# Editing a minibinder against NAD(P)H-quinone oxidoreductase subunit I

The target is NAD(P)H-quinone oxidoreductase subunit I, possibly a single domain of it.

Target sequence: MVSTKKVVLHFPREAAERPVVCDLALRFGLTFNILRASISPHHEGLMVLEIIGENTKNEEGLKYLQEKGVEIQPLSQDIKKNDQRCIDCGSCLGVCPTSALYMDKTSYRVIFEESKCIACELCVLACPTRAMEALF

Starting binder sequence: GRYLREAFKEYLKFFERHEERLERYYAEEPSQKWTFKLLYLMRVFLEAKSFEEVEKEAEKVLKEVLEKAPEDEKKYVRRVFEKLLKFMKENFQ

Computed backbone of the complex, before any changes:
């Protein structure tokens, strides 16, 4: 059964020097859409993929990436912003791949536009007061 | 409480893991560079034996940030520090 699976890949510096993502297609017959990529030599990288293929092959491909040192982060169904905990520091703005999080330049409040969110969960880890929550 | 201390630890680990990437973002958004000072306050919170130590360090950091902040951002900076200290005080024990 062919399915799609959205994942966040975190590349340590060592893994960014190897062509491991192309192996999803070459070794496992998977195709993928790159939704976001921030990869450069000698730096940690991040990639958000939509992987398309058989469920068994999807799991094998992800396990292969983990064996190569890539950290796999699953996507949640929903992201919510707890306004009571938010301190409007803006740390999440630097990691949001779709600009679903932005700062209102008049009020200096952080605004979360759920319709732009792809539920990658990067903002959850970037929030010092855990105002960004992942719901499953 | 416990959840805020764990959140600060996770935030500090996230910053260490992604430091270079976040530095590039802040180079494009220099008005947000002062948020690196919040990392210091989070470390103070984790190590402090009394909340008064946190308050003293926060006031010192706030003065440093305000000296460099544009006038139209000073109210915002104060608000962030006030909110952070409130959360820290409520969760210090």

All structures and binding effects here are computed, not measured, and would need testing in the laboratory.

## Design 1

Q: Binder L84, in helix 4, rests against target I87. Is L84P an edit I'd regret ordering?

A: Probably; predicted binding gets far worse, and no reliable bound arrangement emerges. Proline lacks the backbone NH that a helix uses for hydrogen bonding, so it likely distorts helix 4 as well as removing leucine's contact. The starting binder remains the current lead.

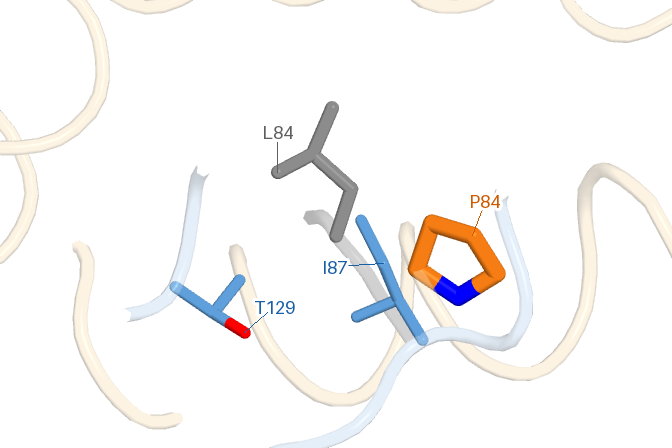
L84P beside target I87 and T129, with the old side chain gray, the new one orange and target residues blue. Each close-up shows one of several predicted models, with close polar atoms joined by dashes; the text goes by what most predictions agree on, which may be fewer bonds.

## Design 2

Q: Binder T35, in helix 2, grazes target C89. Binder Y76, in helix 4, lies against target D88, M103 and Y108 and hydrogen-bonds to the D88 backbone. If T35W+Y76L were the only difference from the current lead, would binding remain the same?

A: No, it is predicted to decrease, and the pair is dropped. The binder's placement becomes uncertain. Leucine cannot supply tyrosine's hydrogen bond, and tryptophan may crowd the target loop; either could be responsible.

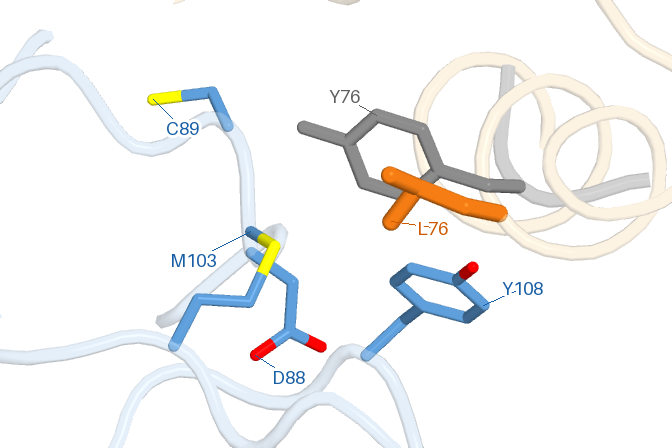
Y76L with target D88, C89, M103 and Y108.

## Design 3

Q: Binder Y11, in helix 1, hydrogen-bonds to target S91 and contacts A126, C127 and P128. Binder K83, in helix 4, touches target I87 and forms a salt bridge with D88, near the similarly charged R109. Is Y11R+K83P deleterious to binding?

A: Yes, severely so in the prediction, and the current lead stands. No dependable complex forms. Arginine brings charge to a largely nonpolar patch, while proline removes a salt bridge and may bend the helix. Their effects cannot be separated.

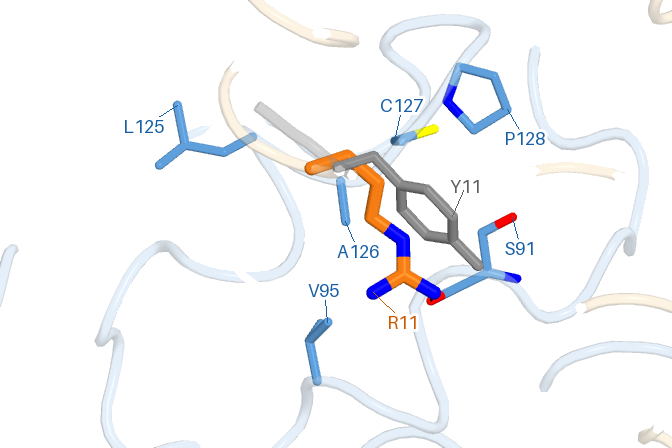
Y11R with target S91, A126, C127 and P128.

## Design 4

Q: Binder Y25, in helix 1, contacts target L93 and G94, while binder F87, in helix 4, contacts target R85 and I87. How does Y25M+F87M change affinity?

A: It is predicted to raise it, making this the current lead. M25 meets target G94 and V95, and M87 meets target R85 and T129. Binder L4 also gains contact with T129, although binder Y11 loses target C127. Flexible methionines may fit these surfaces better than rigid rings, but neither edit can be credited alone.

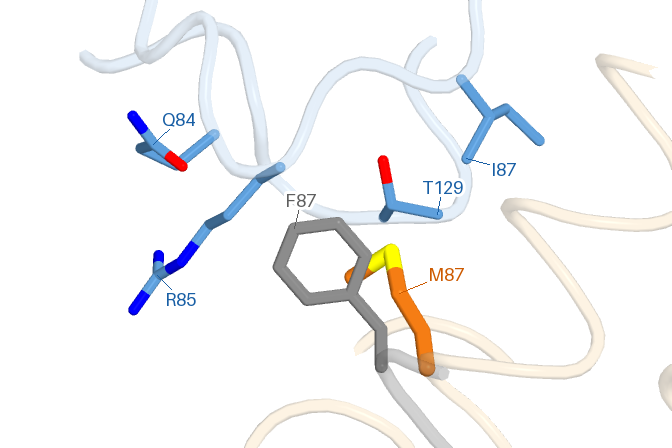
F87M with target Q84, R85, I87 and T129.

## Design 5

Q: Binder V80, in helix 4, sits against target I87 and C89. Would I regret ordering V80T?

A: Probably; modelled binding gets worse, so valine stays. Threonine still touches target I87 and adds a hydrogen bond to its backbone, but loses C89. The side chains are similar in shape, which suggests that the new bond does not repay the cost of stripping water from a hydroxyl at a nonpolar site.

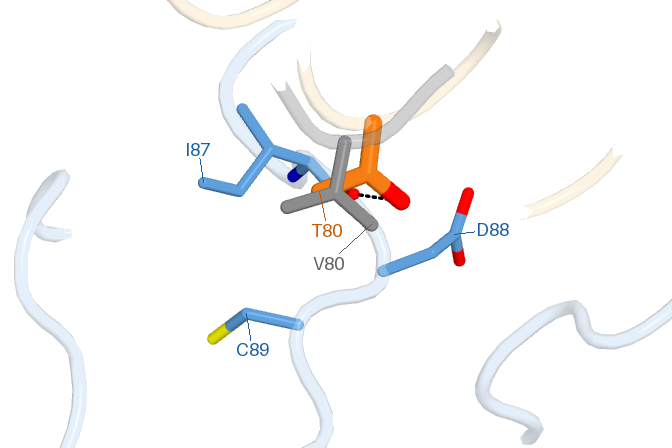
V80T with target I87, D88 and C89.

## Design 6

Q: Binder R17, in helix 1, forms a salt bridge with target E44. Binder K83 forms one with target D88 while lying along I87. With R17Y+K83H as the only difference, would binding remain the same?

A: No, it is expected to fall sharply, and neither edit is kept. The binder has no convincing placement. Both edits remove a long, positive side chain from an acidic partner, so lost charge pairing is a plausible cause, though each site's share is unknown.

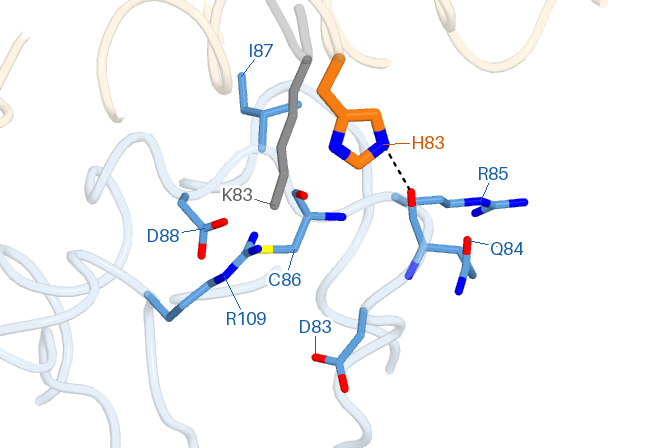
K83H with target C86, I87, D88 and R109.

## Design 7

Q: In helix 1, binder E6 brushes target R130, and binder F14 covers target L125 and A126. Is E6I+F14I deleterious to binding?

A: Yes, it is predicted to be strongly deleterious, and the current lead is retained. I6 makes no lasting contact and I14 reaches only target L125, although binder Q32 picks up target G90. The smaller, branched isoleucine may cover this nonpolar patch less well than a ring, but E6I could also contribute.

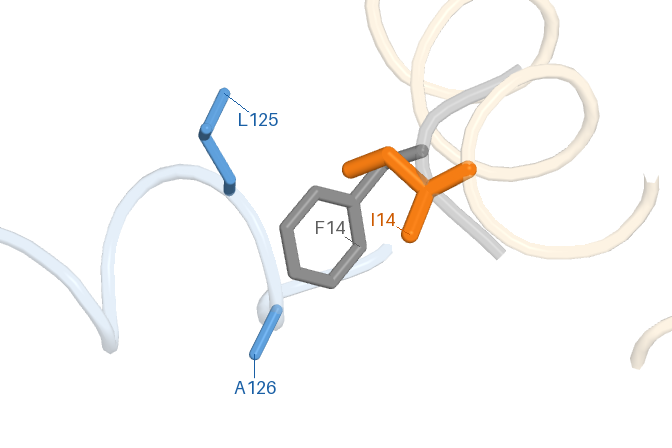
F14I with target L125 and A126.

## Design 8

Q: Binder Y76 hydrogen-bonds to the target D88 backbone and touches M103 and Y108; binder M87 contacts target R85 and T129. How does Y76F+M87W change affinity?

A: It lowers computed affinity greatly, so the pair is discarded. No trustworthy bound structure results. Phenylalanine lacks the bonding hydroxyl, and tryptophan may be too bulky for methionine's place. As in design 2, the edit at position 76 has a companion, so its own cost is unresolved.

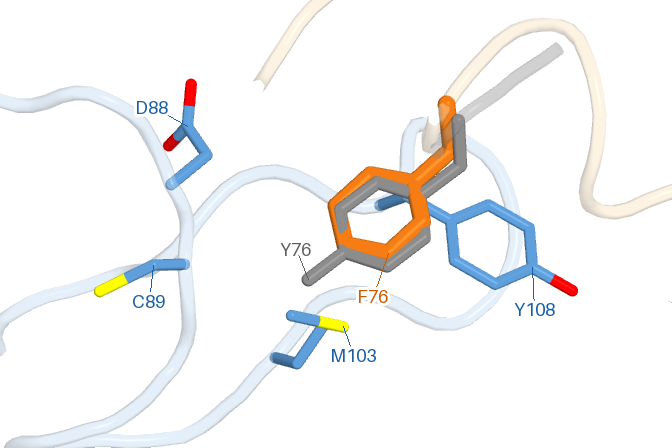
Y76F with target D88, C89, M103 and Y108.

## Design 9

Q: Binder L22, in helix 1, only just reaches target V95. Is L22Y something I'd regret ordering?

A: No, it improves predicted binding and joins the current lead. Y22 lies against target S91 and V95 and hydrogen-bonds to both the backbone and side chain of S91. Tyrosine's greater reach and polar tip probably turn a marginal contact into a specific one.

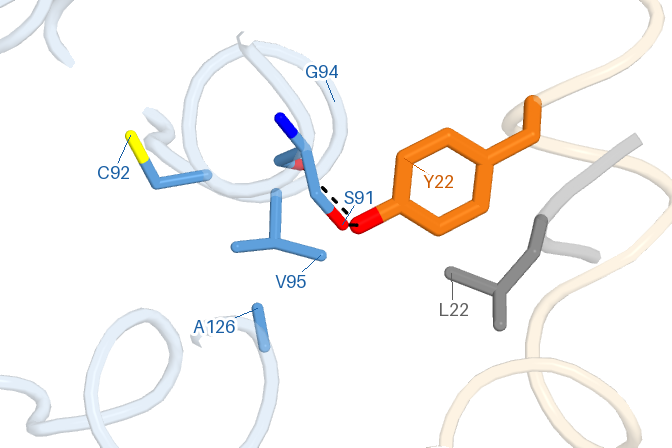
L22Y with target S91, G94 and V95.

## Design 10

Q: Binder L4, early in helix 1, leans on target T129. If L4R were the only difference, would binding remain the same?

A: No, modelled binding drops steeply, so leucine stays. R4 sits near the positive target R85, and binder Y3 loses its contact with that residue. Losing leucine's nonpolar fit is a likely cause, perhaps compounded by charge repulsion.

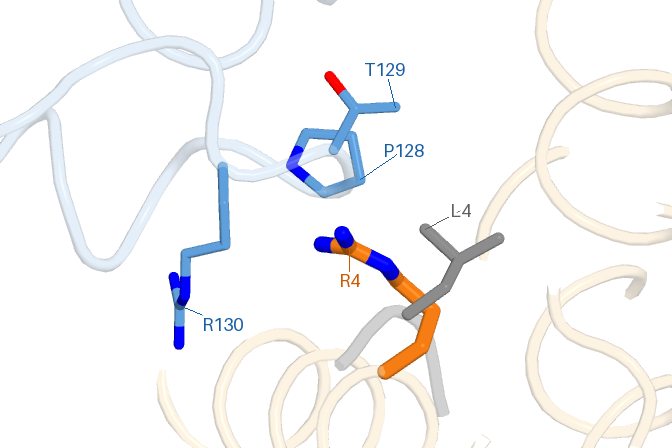
L4R with target P128, T129 and R130.

## Design 11

Q: Binder L38, in helix 2, lightly touches target C89, and binder D72, in a loop, skims target Y108. Is L38A+D72N deleterious to binding?

A: Yes, the prediction is weaker binding, and the current lead holds. A38 has no persistent contact, while N72 still skims Y108. Binder W34 now meets target C89, and binder Y3 loses target R85. Shortening leucine may let the helices shift, though removing aspartate's charge could matter too.

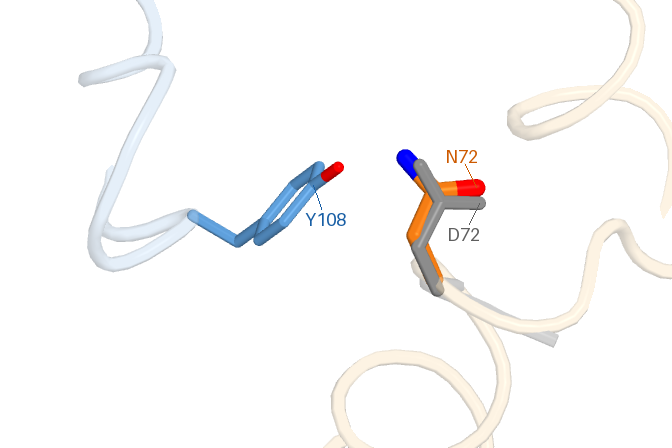
D72N near target Y108, with the old binder laid onto the new pose.

## Design 12

Q: Binder S31, in helix 2, has no consistent target contact, and binder E73, in a loop, rests on target Y108. How does S31F+E73Q change affinity?

A: It is expected to raise it, and this design becomes the current lead. F31 still has no regular partner and Q73 keeps target Y108, so the contacts do not explain the gain. Either edit might act indirectly through the binder's shape or charge.

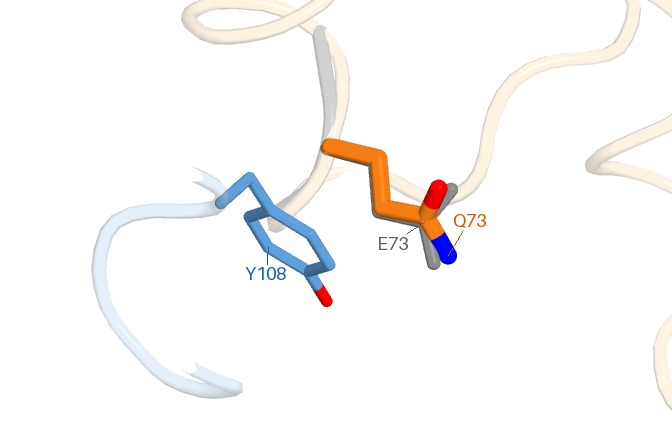
E73Q near target Y108, with the old binder superimposed on the new pose.

## Design 13

Q: Binder E6 makes only glancing contact with target R130. Would I regret ordering E6Y?

A: Not really; predicted binding is about unchanged, and the current lead keeps E6. Y6 is similarly peripheral. Binder Y3 gains contact with target R130, while binder E10 loses its salt bridge to it. These shifts may offset each other, or simply matter little.

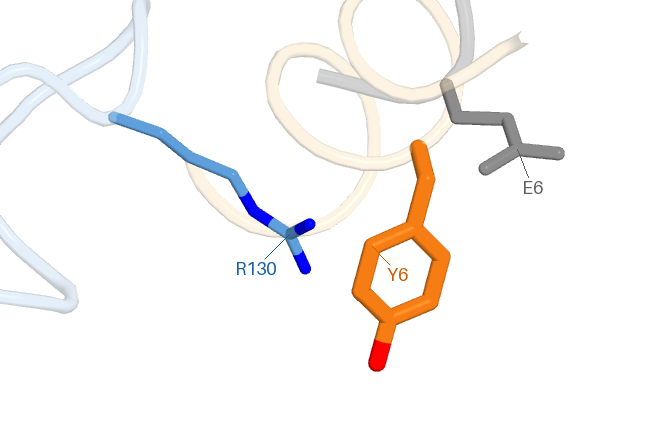
E6Y with target R130.

## Design 14

Q: Binder Y11 hydrogen-bonds to target S91 and nestles against S91, A126 and P128; binder V80 touches target I87. If Y11F+V80T were the only difference, would binding remain the same?

A: No, computed binding decreases, and both edits are left behind. F11 keeps the ring contacts without the hydrogen bond, and T80 again bonds to the target I87 backbone. Binder T35 gains target C89, but binder L4 and Y22 lose target T129 and G94 respectively, and binder K83 loses its salt bridge to target D88. V80T alone is unfavorable in design 5, so this result does not establish a cost for Y11F.

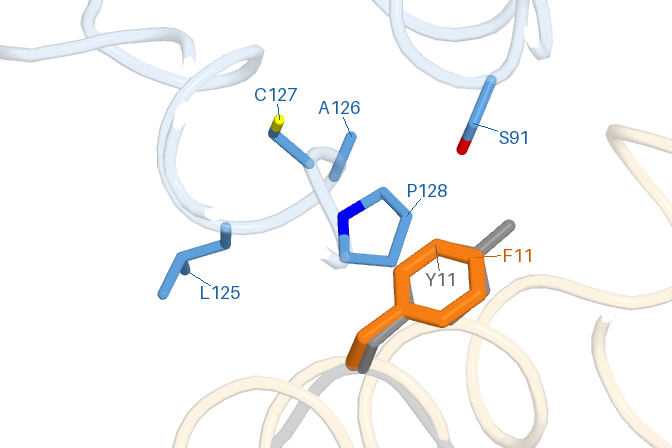
Y11F with target S91, A126 and P128.

## Design 15

Q: Binder W34, in helix 2, makes no sustained contact with the target. Is W34Q deleterious to binding?

A: Yes, it is predicted to be deleterious, so tryptophan stays. Q34 likewise has no stable target partner, yet binder V80 loses contact with target I87. The large ring may support the helix arrangement that presents V80 to the target.

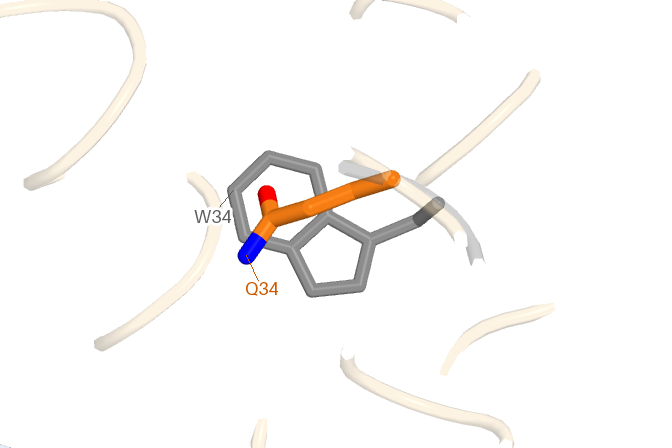
W34Q, with no target residue close enough to be drawn.

## Design 16

Q: Binder L4 still rests against target T129. How does L4K change affinity?

A: It lowers predicted affinity substantially, and the current lead is unchanged. K4 finds no steady partner on the target. Both lysine and arginine give up the T129 contact, which points to lost nonpolar packing as their shared problem.

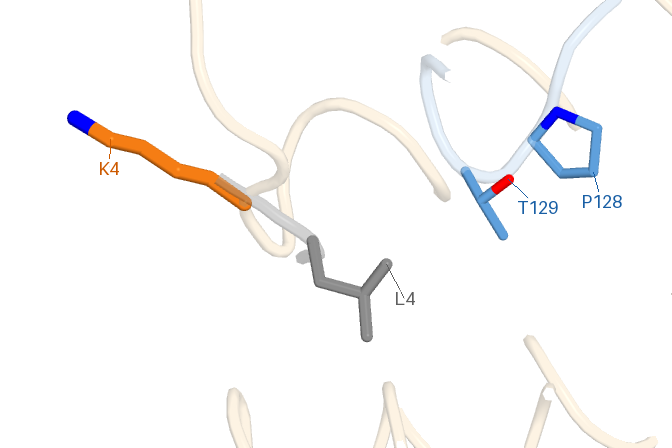
L4K with target P128 and T129.

## The overall best design and what the target wants

Design 12 is the best, carrying L22Y+Y25M+S31F+E73Q+F87M. It is predicted to bind far better than the starting binder, and its interface is modelled with confidence.

Final binder sequence: GRYLREAFKEYLKFFERHEERYERMYAEEPFQKWTFKLLYLMRVFLEAKSFEEVEKEAEKVLKEVLEKAPEDQKKYVRRVFEKLLKMMKENFQ

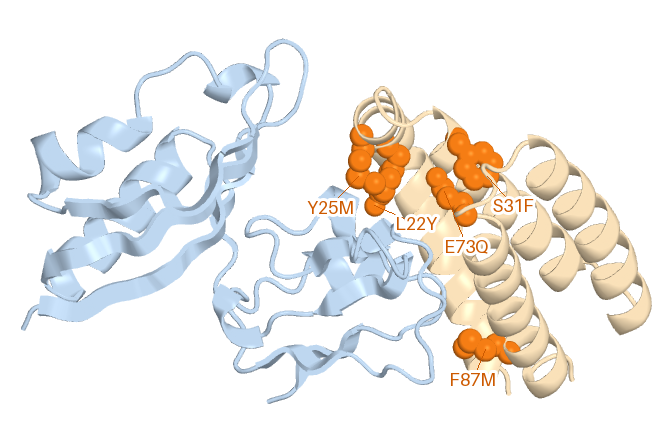
The final complex, with the target pale blue, the binder pale orange and side chains that differ from the start as orange spheres.

On binder helix 1, the predictions favor aromatic rings at positions 11 and 14 over the target surface around L125, A126 and P128. They also favor a tyrosine at 22 that hydrogen-bonds to target S91, and a nonpolar leucine at 4 against target T129.

On helix 4, they favor nonpolar V80 and L84 against target I87, with binder Y76 bonding to the target D88 backbone and binder K83 pairing with its charge. Flexible methionines appear to suit binder positions 25 and 87. The evidence for positions 11, 14, 25, 76, 83 and 87 comes only from paired edits, as does the unexplained gain at 31 and 73.

The predictions argue against proline in helix 4, positive charge at binder position 4 and a hydroxyl at 80. They also favor keeping binder W34, which seems to support the interface without lying in it.